# Editing a minibinder against ribosomal RNA large subunit methyltransferase G

The target is ribosomal RNA large subunit methyltransferase G, a bacterial enzyme that methylates ribosomal RNA.

Target sequence: MPLFATPFAQLDLVRQPEQDGEPLQAFDAADEYLLNQLHERGVTAQCRVLVLNDAFGALAASLAPHVQVTSSGDSHLGFLALRKNLARNGLDLGSVRFVPASETAVGPFDHVLVKVPKTLALLEEQLIRLHGQLAPGAQVVAAGMVKHLPRAAGDLLERYIGPMHASLAVKKARLLIAEAAERPQPRSPYPTRYRLEQPPLTLLNHANVFCREGLDIGTRAFLPHLPRSLGALRAADLGCGNGVLGIAYALLNPQAELALVDESYMAVQSARENWRAALGERPATFRADDGLAGQAAGSLDLVLCNPPFHQQQVVGDFLAWRMFLQARDALAAGGELWIVGNRHLGYHAKLKRLFRGVEQVAANPKFVILKAGK

Starting minibinder, 71 residues: HGLTDTQIFKKLLQIVEFFYGNAEEYDEDNEEDQIGKEEFDGLFQRFSNGEDTDEDYKLLDRLLKYVRRRR

This is the structural model for those sequences.
Amino acid sequence: MPLFATPFAQLDLVRQPEQDGEPLQAFDAADEYLLNQLHERGVTAQCRVLVLNDAFGALAASLAPHVQVTSSGDSHLGFLALRKNLARNGLDLGSVRFVPASETAVGPFDHVLVKVPKTLALLEEQLIRLHGQLAPGAQVVAAGMVKHLPRAAGDLLERYIGPMHASLAVKKARLLIAEAAERPQPRSPYPTRYRLEQPPLTLLNHANVFCREGLDIGTRAFLPHLPRSLGALRAADLGCGNGVLGIAYALLNPQAELALVDESYMAVQSARENWRAALGERPATFRADDGLAGQAAGSLDLVLCNPPFHQQQVVGDFLAWRMFLQARDALAAGGELWIVGNRHLGYHAKLKRLFRGVEQVAANPKFVILKAGK
Amino acid sequence: HGLTDTQIFKKLLQIVEFFYGNAEEYDEDNEEDQIGKEEFDGLFQRFSNGEDTDEDYKLLDRLLKYVRRRR
Repeated sequence: MPLFATPFAQLDLVRQPEQDGEPLQAFDAADEYLLNQLHERGVTAQCRVLVLNDAFGALAASLAPHVQVTSSGDSHLGFLALRKNLARNGLDLGSVRFVPASETAVGPFDHVLVKVPKTLALLEEQLIRLHGQLAPGAQVVAAGMVKHLPRAAGDLLERYIGPMHASLAVKKARLLIAEAAERPQPRSPYPTRYRLEQPPLTLLNHANVFCREGLDIGTRAFLPHLPRSLGALRAADLGCGNGVLGIAYALLNPQAELALVDESYMAVQSARENWRAALGERPATFRADDGLAGQAAGSLDLVLCNPPFHQQQVVGDFLAWRMFLQARDALAAGGELWIVGNRHLGYHAKLKRLFRGVEQVAANPKFVILKAGK
Repeated sequence: HGLTDTQIFKKLLQIVEFFYGNAEEYDEDNEEDQIGKEEFDGLFQRFSNGEDTDEDYKLLDRLLKYVRRRR
């Protein structure tokens, strides 16, 4: 497997989740371009560098021996990759300060390197949170592969940071380079809120939460069919998002022990806040996790899951299948997985491969609610 | 075939990430990449639904070798 060679380091990097055999490389031309540009600008050991959305830790691991590095992003998988790749290269995890995107990375920062995320709302909130965190003369440089780099990313940099220009493309990667300038204190449009009538809830959503403007239509189909009065079951909301599914279940099952898990730090934060608003001091676990990887095998009686949406159906189906595998492993014998899915995605067959029995709880023209027994 | 569902998942993950995970090596204008992507879509559907055959295990191995050569 080829090393990641940069002006700062040569690194052996792997992806997360773990791949079989010889994995795909855990860096791209945007990583190279960002590091080459930073090297040309020049840094000292006292430079304070913030790295945003470093999917596998390529940027942070390259810089850790040379400057003061803070890494921030919304992905727990990204944190796990950073930890693994620092260790693989003989670097101490403490050489990088990790700050979940749900929190402000406190500066001042002399340089900010940004991998442009898929969700522009995440980028916008991250740029807003840089207000007051940039040293005089700081530069914010965002990067992406040209085919995945929307014009709006540059507009956000201009709006919140300062005058921006785009670089030439190099190996199909492009930089968006902004010079920090005085900007008025921004007002974040996040979190957003929407109201449900049944159950009567107001749901807060931080920037990177799926369906942050209104109740997901799959979840809307699921809510009327949630089981109730099941006693003190150990239950999880897998891929919880803003927590609405787990919160609704908890309202129907006052004795249940809940874990609300998502790989997004902003989702977990939203779920925690929404739980407090709906259920007060009732205890629950809120965990950023790789699905249920952090859940002890056989430790749950019930898993609720609304699998993630993806425009490419195969990707959505693959992600759902992974979640079903993880749920099966976390469930005790006799435990159940409950899902909502689009009727046309064939989830009944997928569940039958993995579970002892599958039953349709309900359906409408678009969605099916299934339960699968371990 | 002796593979666990977890082992099958790990093999499929590498292929998914090549075709759908913004791998630099993937080229949407490359005819062989497009054929491999279509083969993968069918393969994944059959594995995930429990409809896989012995020929699907051979296809899985071929696609893994293909993806590894492309990087």

The site combines a helical surface, where the target's V314, V315, F318 and W321 lie near the basic R328, K350 and R353, with an acidic N-terminal loop carrying D20 and E22.

All structures and binding effects here are computed predictions, not experimental measurements. Each round is compared with the parent sequence, meaning the best design up to that point.

## Round 1: V16Y

What does V16Y do in the binder's first helix?

Predicted affinity falls sharply, and the edit is dropped. Valine rests against the target's F318, whereas the tyrosine variant cannot be placed reliably on the target. The larger ring may be hard to accommodate in this particular sequence, but there are no dependable contacts to confirm that.

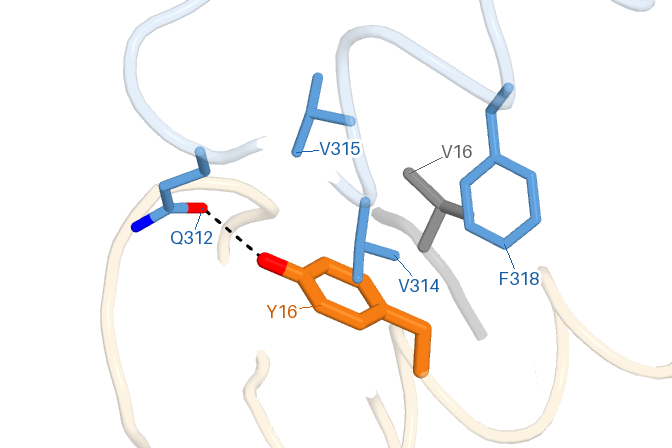
V16Y, with the old side chain in gray, the new one in orange, and target residues Q312, V314, V315 and F318 in blue. Throughout, dashed lines are the polar contacts of just the one model drawn; some don't hold up in repeat predictions, and the text doesn't count them.

## Round 2: F47W

How does F47W, in the second helix, fare?

It is expected to hurt, so phenylalanine stays. The binder's F47 forms a backbone hydrogen bond with target R353; tryptophan instead lies against target W321 and R353. Binder S48 gains a hydrogen bond to W321, but binder L12 loses the target's F318 and W321, and binder D5 loses target L325. The bulkier ring may disturb the neighboring hydrophobic packing.

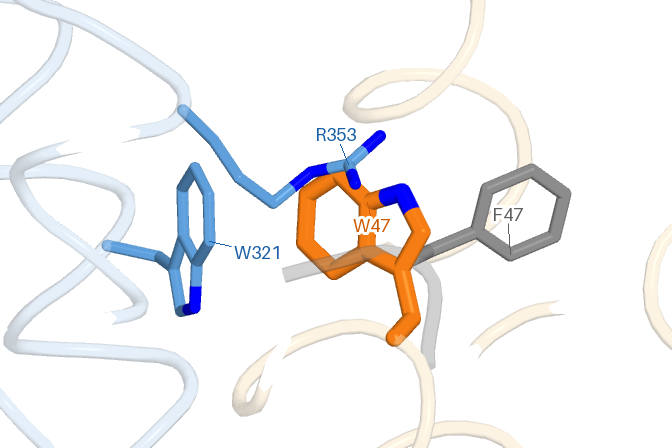
F47W beside target residues W321 and R353.

## Round 3: F47I

What about F47I at the same position?

Predicted affinity rises greatly, and F47I enters the parent sequence. Isoleucine keeps the backbone hydrogen bond with target R353, while binder R68 loses its salt bridge to target D20. These contacts do not explain the gain, though the order of isoleucine, phenylalanine and tryptophan suggests that less bulk fits better here.

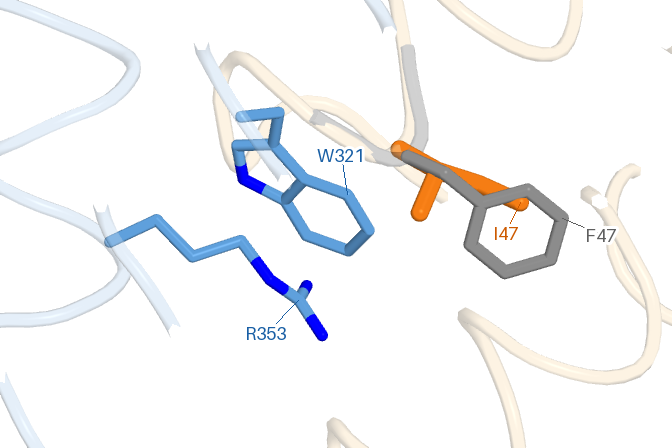
F47I with the target's W321 and R353.

## Round 4: E28D

Does E28D, in the loop after the first helix, make a difference?

Predicted affinity is about the same, and glutamate stays. The shorter aspartate gives up a salt bridge to target K147 and finds no lasting partner. Elsewhere, binder F40 meets target V314 and binder R68 meets target E22, so the bridge may be either minor or compensated.

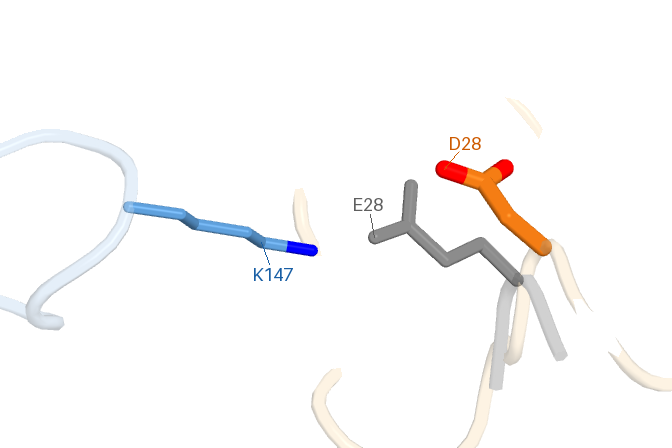
E28D and target residue K147.

## Round 5: V16Y

What does V16Y do in a binder that carries I47?

Here it is expected to help, and it joins the parent sequence. Valine touches only F318 on the target, while tyrosine covers both V315 and F318, plausibly burying more hydrophobic surface. Binder F40 also reaches F318, although binder E17 loses its hydrogen bond to target Q19.

Only F47I separates this variant from that of round 1, so the effect of tyrosine depends on position 47. Perhaps isoleucine lets the helices settle in a way that leaves room for the ring.

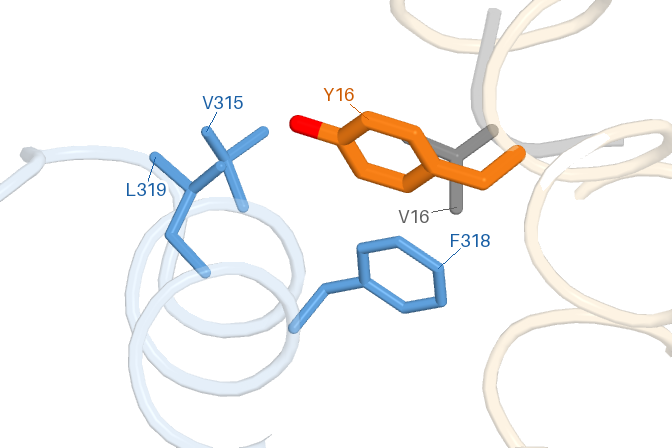
V16Y among target residues V315, F318 and L319.

## Round 6: N22D

What follows from N22D, which adds a negative charge to a binder loop?

Predicted affinity hardly moves, and the edit is set aside. Asparagine only grazes the target's R15 and H148, while aspartate forms a salt bridge with target K118. An exposed charge pair competes with water, which may be why it adds so little.

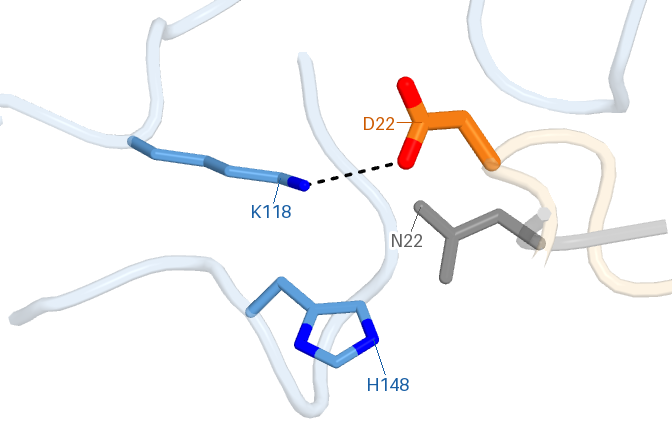
N22D with target residues K118 and H148.

## Round 7: F18Y

How does the first helix take F18Y?

The edit is expected to be neutral, so F18 remains. Phenylalanine sits against target L24, which the more polar tyrosine merely brushes, and binder Q14 loses a hydrogen bond to the backbone of target D20. This part of the interface seems to tolerate some loosening.

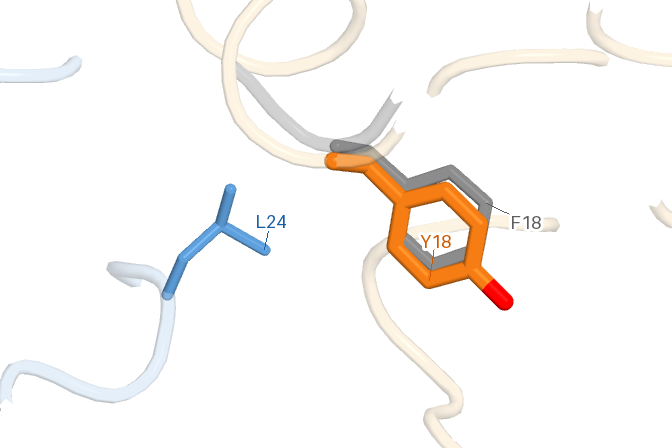
F18Y next to the target's L24.

## Round 8: R68K

What is the effect of R68K in the third helix?

Predicted affinity holds steady, and the parent sequence is unchanged. Arginine has only glancing contact with target D20, G21 and E22; lysine settles against E22 and forms a salt bridge. Either positive side chain appears adequate beside this acidic loop.

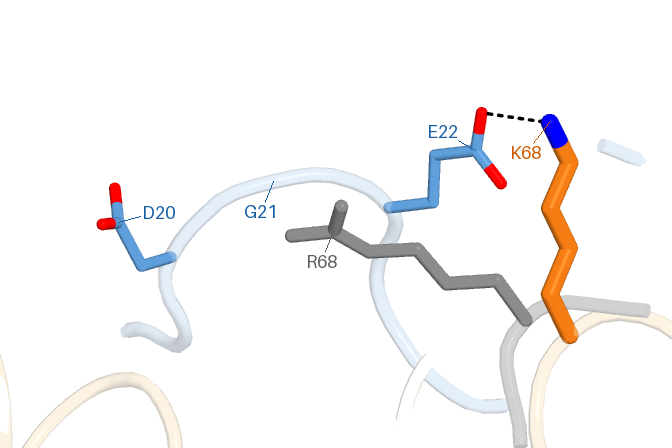
R68K near target residues D20, G21 and E22.

## Round 9: I8W

What happens with I8W in the first helix?

It is expected to hurt badly and is discarded. Both isoleucine and tryptophan scarcely reach target R353, so the contacts leave the loss unexplained. One possibility is that the large indole crowds the binder's own helices.

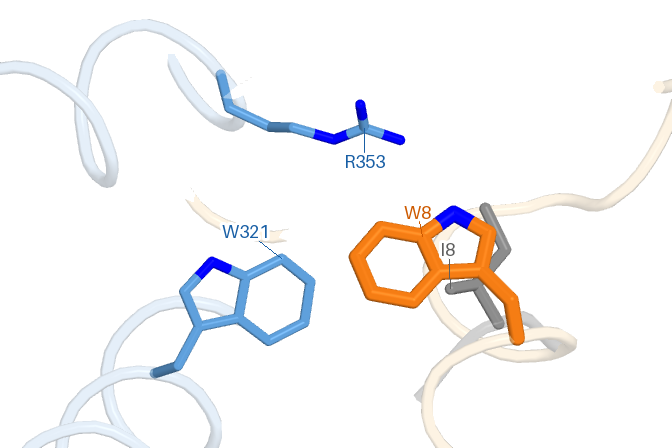
I8W with the target's W321 and R353.

## Round 10: F9M/G21S

How does F9M/G21S, changing the first helix and the following loop, compare?

Predicted affinity rises, and both edits pass into the parent sequence. Methionine touches the same target residues as phenylalanine: F318, W321, R322 and L325. Serine retains glycine's backbone hydrogen bond with target R15. Among other shifts, binder K10 gains a salt bridge to target D20 and binder E17 regains its hydrogen bond to target Q19, while binder D52 loses its bridge to target R353.

Flexible methionine may fit the patch more closely, or serine may steady the loop. Neither edit is tried alone, so neither can take the credit.

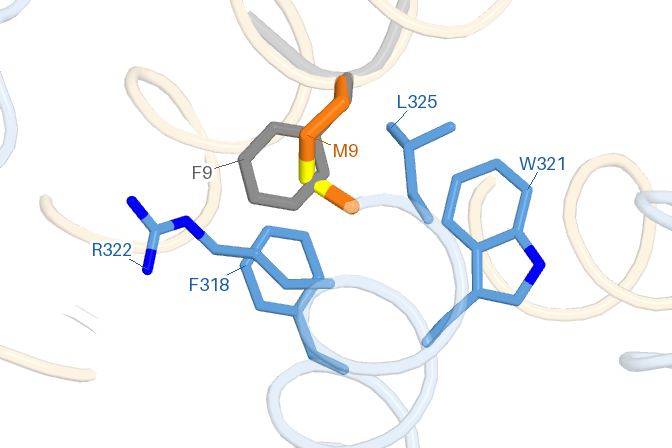
F9M against target residues F318, W321, R322 and L325.

## Round 11: Q14Y

What does Q14Y bring to the first helix?

Predicted affinity stays level, and glutamine is retained. Both residues touch target Q19 and hydrogen-bond to the backbone of target E22, but tyrosine spreads further along that loop, over D20, G21, E22 and L24. The salt bridge to D20 passes from binder K10 to K11, and binder E17 and E24 lose hydrogen bonds. These losses may offset the wider contact.

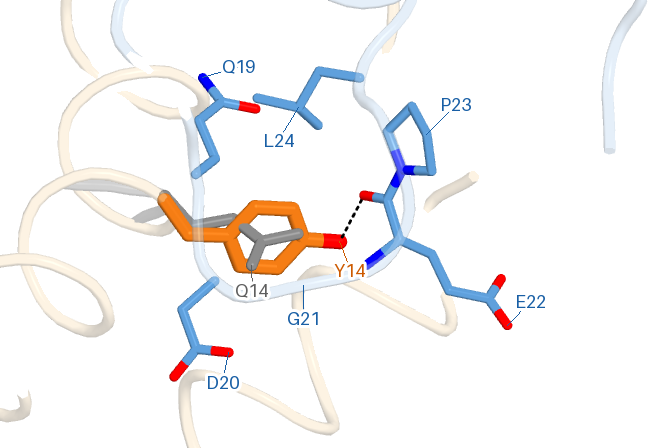
Q14Y along the target loop from Q19 to L24.

## Round 12: D52L

How does D52L, in the loop after the second helix, turn out?

Predicted affinity falls, so aspartate stays. D52 is only lightly in touch with target R353, and leucine has no stable target contact. The salt bridge from binder K10 to target D20 disappears, as does the hydrogen bond from binder S48 to target K350. An acid probably suits these basic surroundings better, and it may also help shape the binder's loop.

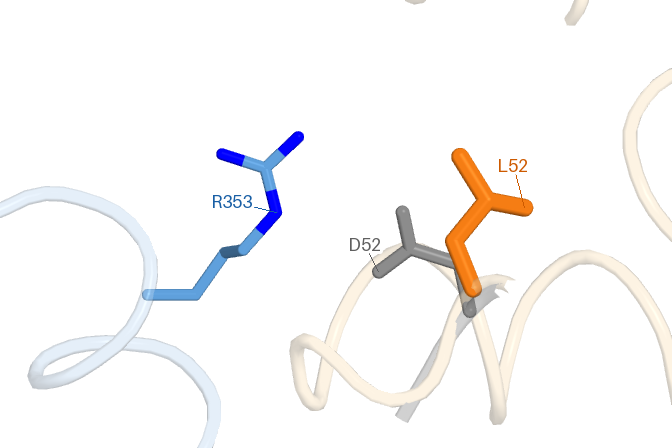
D52L and the target's R353.

## Round 13: D5E

Does D5E, near the start of the first helix, change anything?

It is expected neither to help nor to hurt, and it is not kept. Both acids form salt bridges with target R328 and R353, while packing shifts from R328 to target L354. The charge pairing apparently tolerates either length.

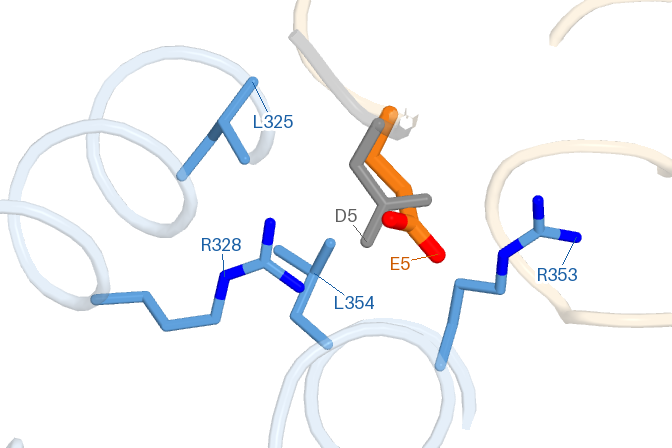
D5E among target residues L325, R328, R353 and L354.

## Round 14: E25Q

What comes of E25Q, which removes a charge from a binder loop?

Predicted affinity is essentially unchanged, and E25 remains. Glutamate hydrogen-bonds to the backbone of target Q25, which the new glutamine only skims. Binder E24 picks up a hydrogen bond to that same target residue, possibly making up the difference.

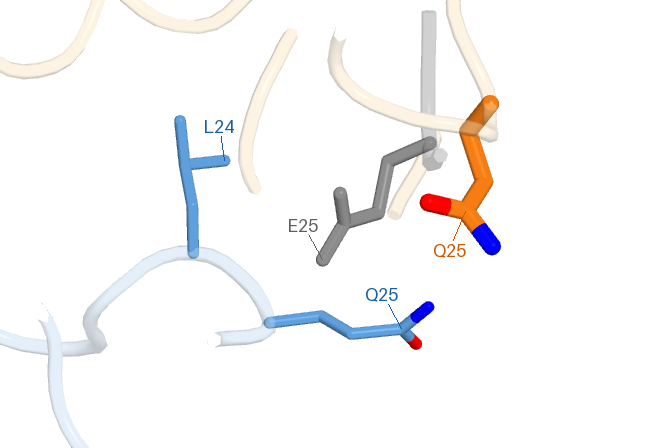
The binder's E25Q beside the target's L24 and Q25.

## Round 15: Q14R/S48F

What does Q14R/S48F do across the first and second helices?

Predicted affinity falls steeply, and neither edit is kept. Arginine preserves glutamine's contacts with target Q19 and E22 and adds target L24. Serine lies against target W321 and K350 and hydrogen-bonds to the lysine; phenylalanine loses that bond while reaching target D317 and F324 as well. Binder F18 also loses target L24.

The new ring may crowd the helical surface, or arginine may displace its neighbors, but this pair cannot show which edit is responsible.

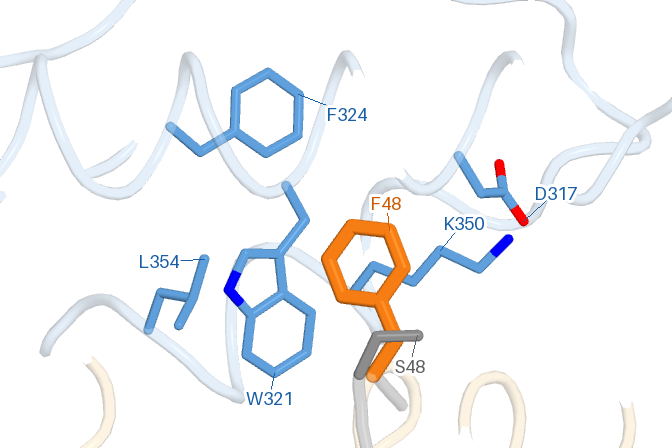
S48F with target residues D317, W321, F324, K350 and L354.

## The resulting design

The best design overall carries F9M/V16Y/G21S/F47I, and its predicted affinity is far above that of the start.

Final sequence: HGLTDTQIMKKLLQIYEFFYSNAEEYDEDNEEDQIGKEEFDGLFQRISNGEDTDEDYKLLDRLLKYVRRRR

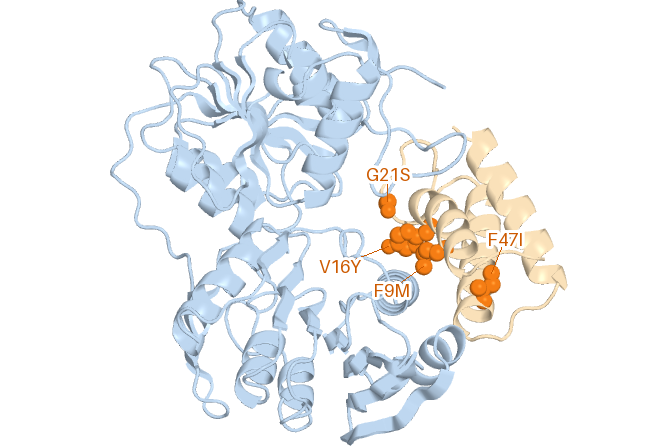
The whole final complex, with the target in pale blue, the binder in pale orange, and side chains that differ from the start as orange spheres.

## What does this target want from a binder?

The predictions favor a hydrophobic face around the target's F318 and W321, supplied by binder M9, L12, L13, Y16, F40 and F44, with binder Y20 covering target V314 and V315. They prefer isoleucine to an aromatic ring at binder position 47, and favor Y16 only with I47 present. M9 and S21 are supported as a pair.

Around that face, the modelled interface is polar. An acid at binder position 5 pairs with target R328 and R353, binder S48 and N49 hydrogen-bond to target K350, and binder E17 pairs with target R15. The binder's basic K10 and R71 meet the target's acidic D20 and E22.

The single edits at binder positions 14, 18, 22, 25, 28 and 68 leave predicted affinity about the same, even when they add contacts. The predictions argue against tryptophan at 8 or 47, leucine in place of D52, and the Q14R/S48F combination.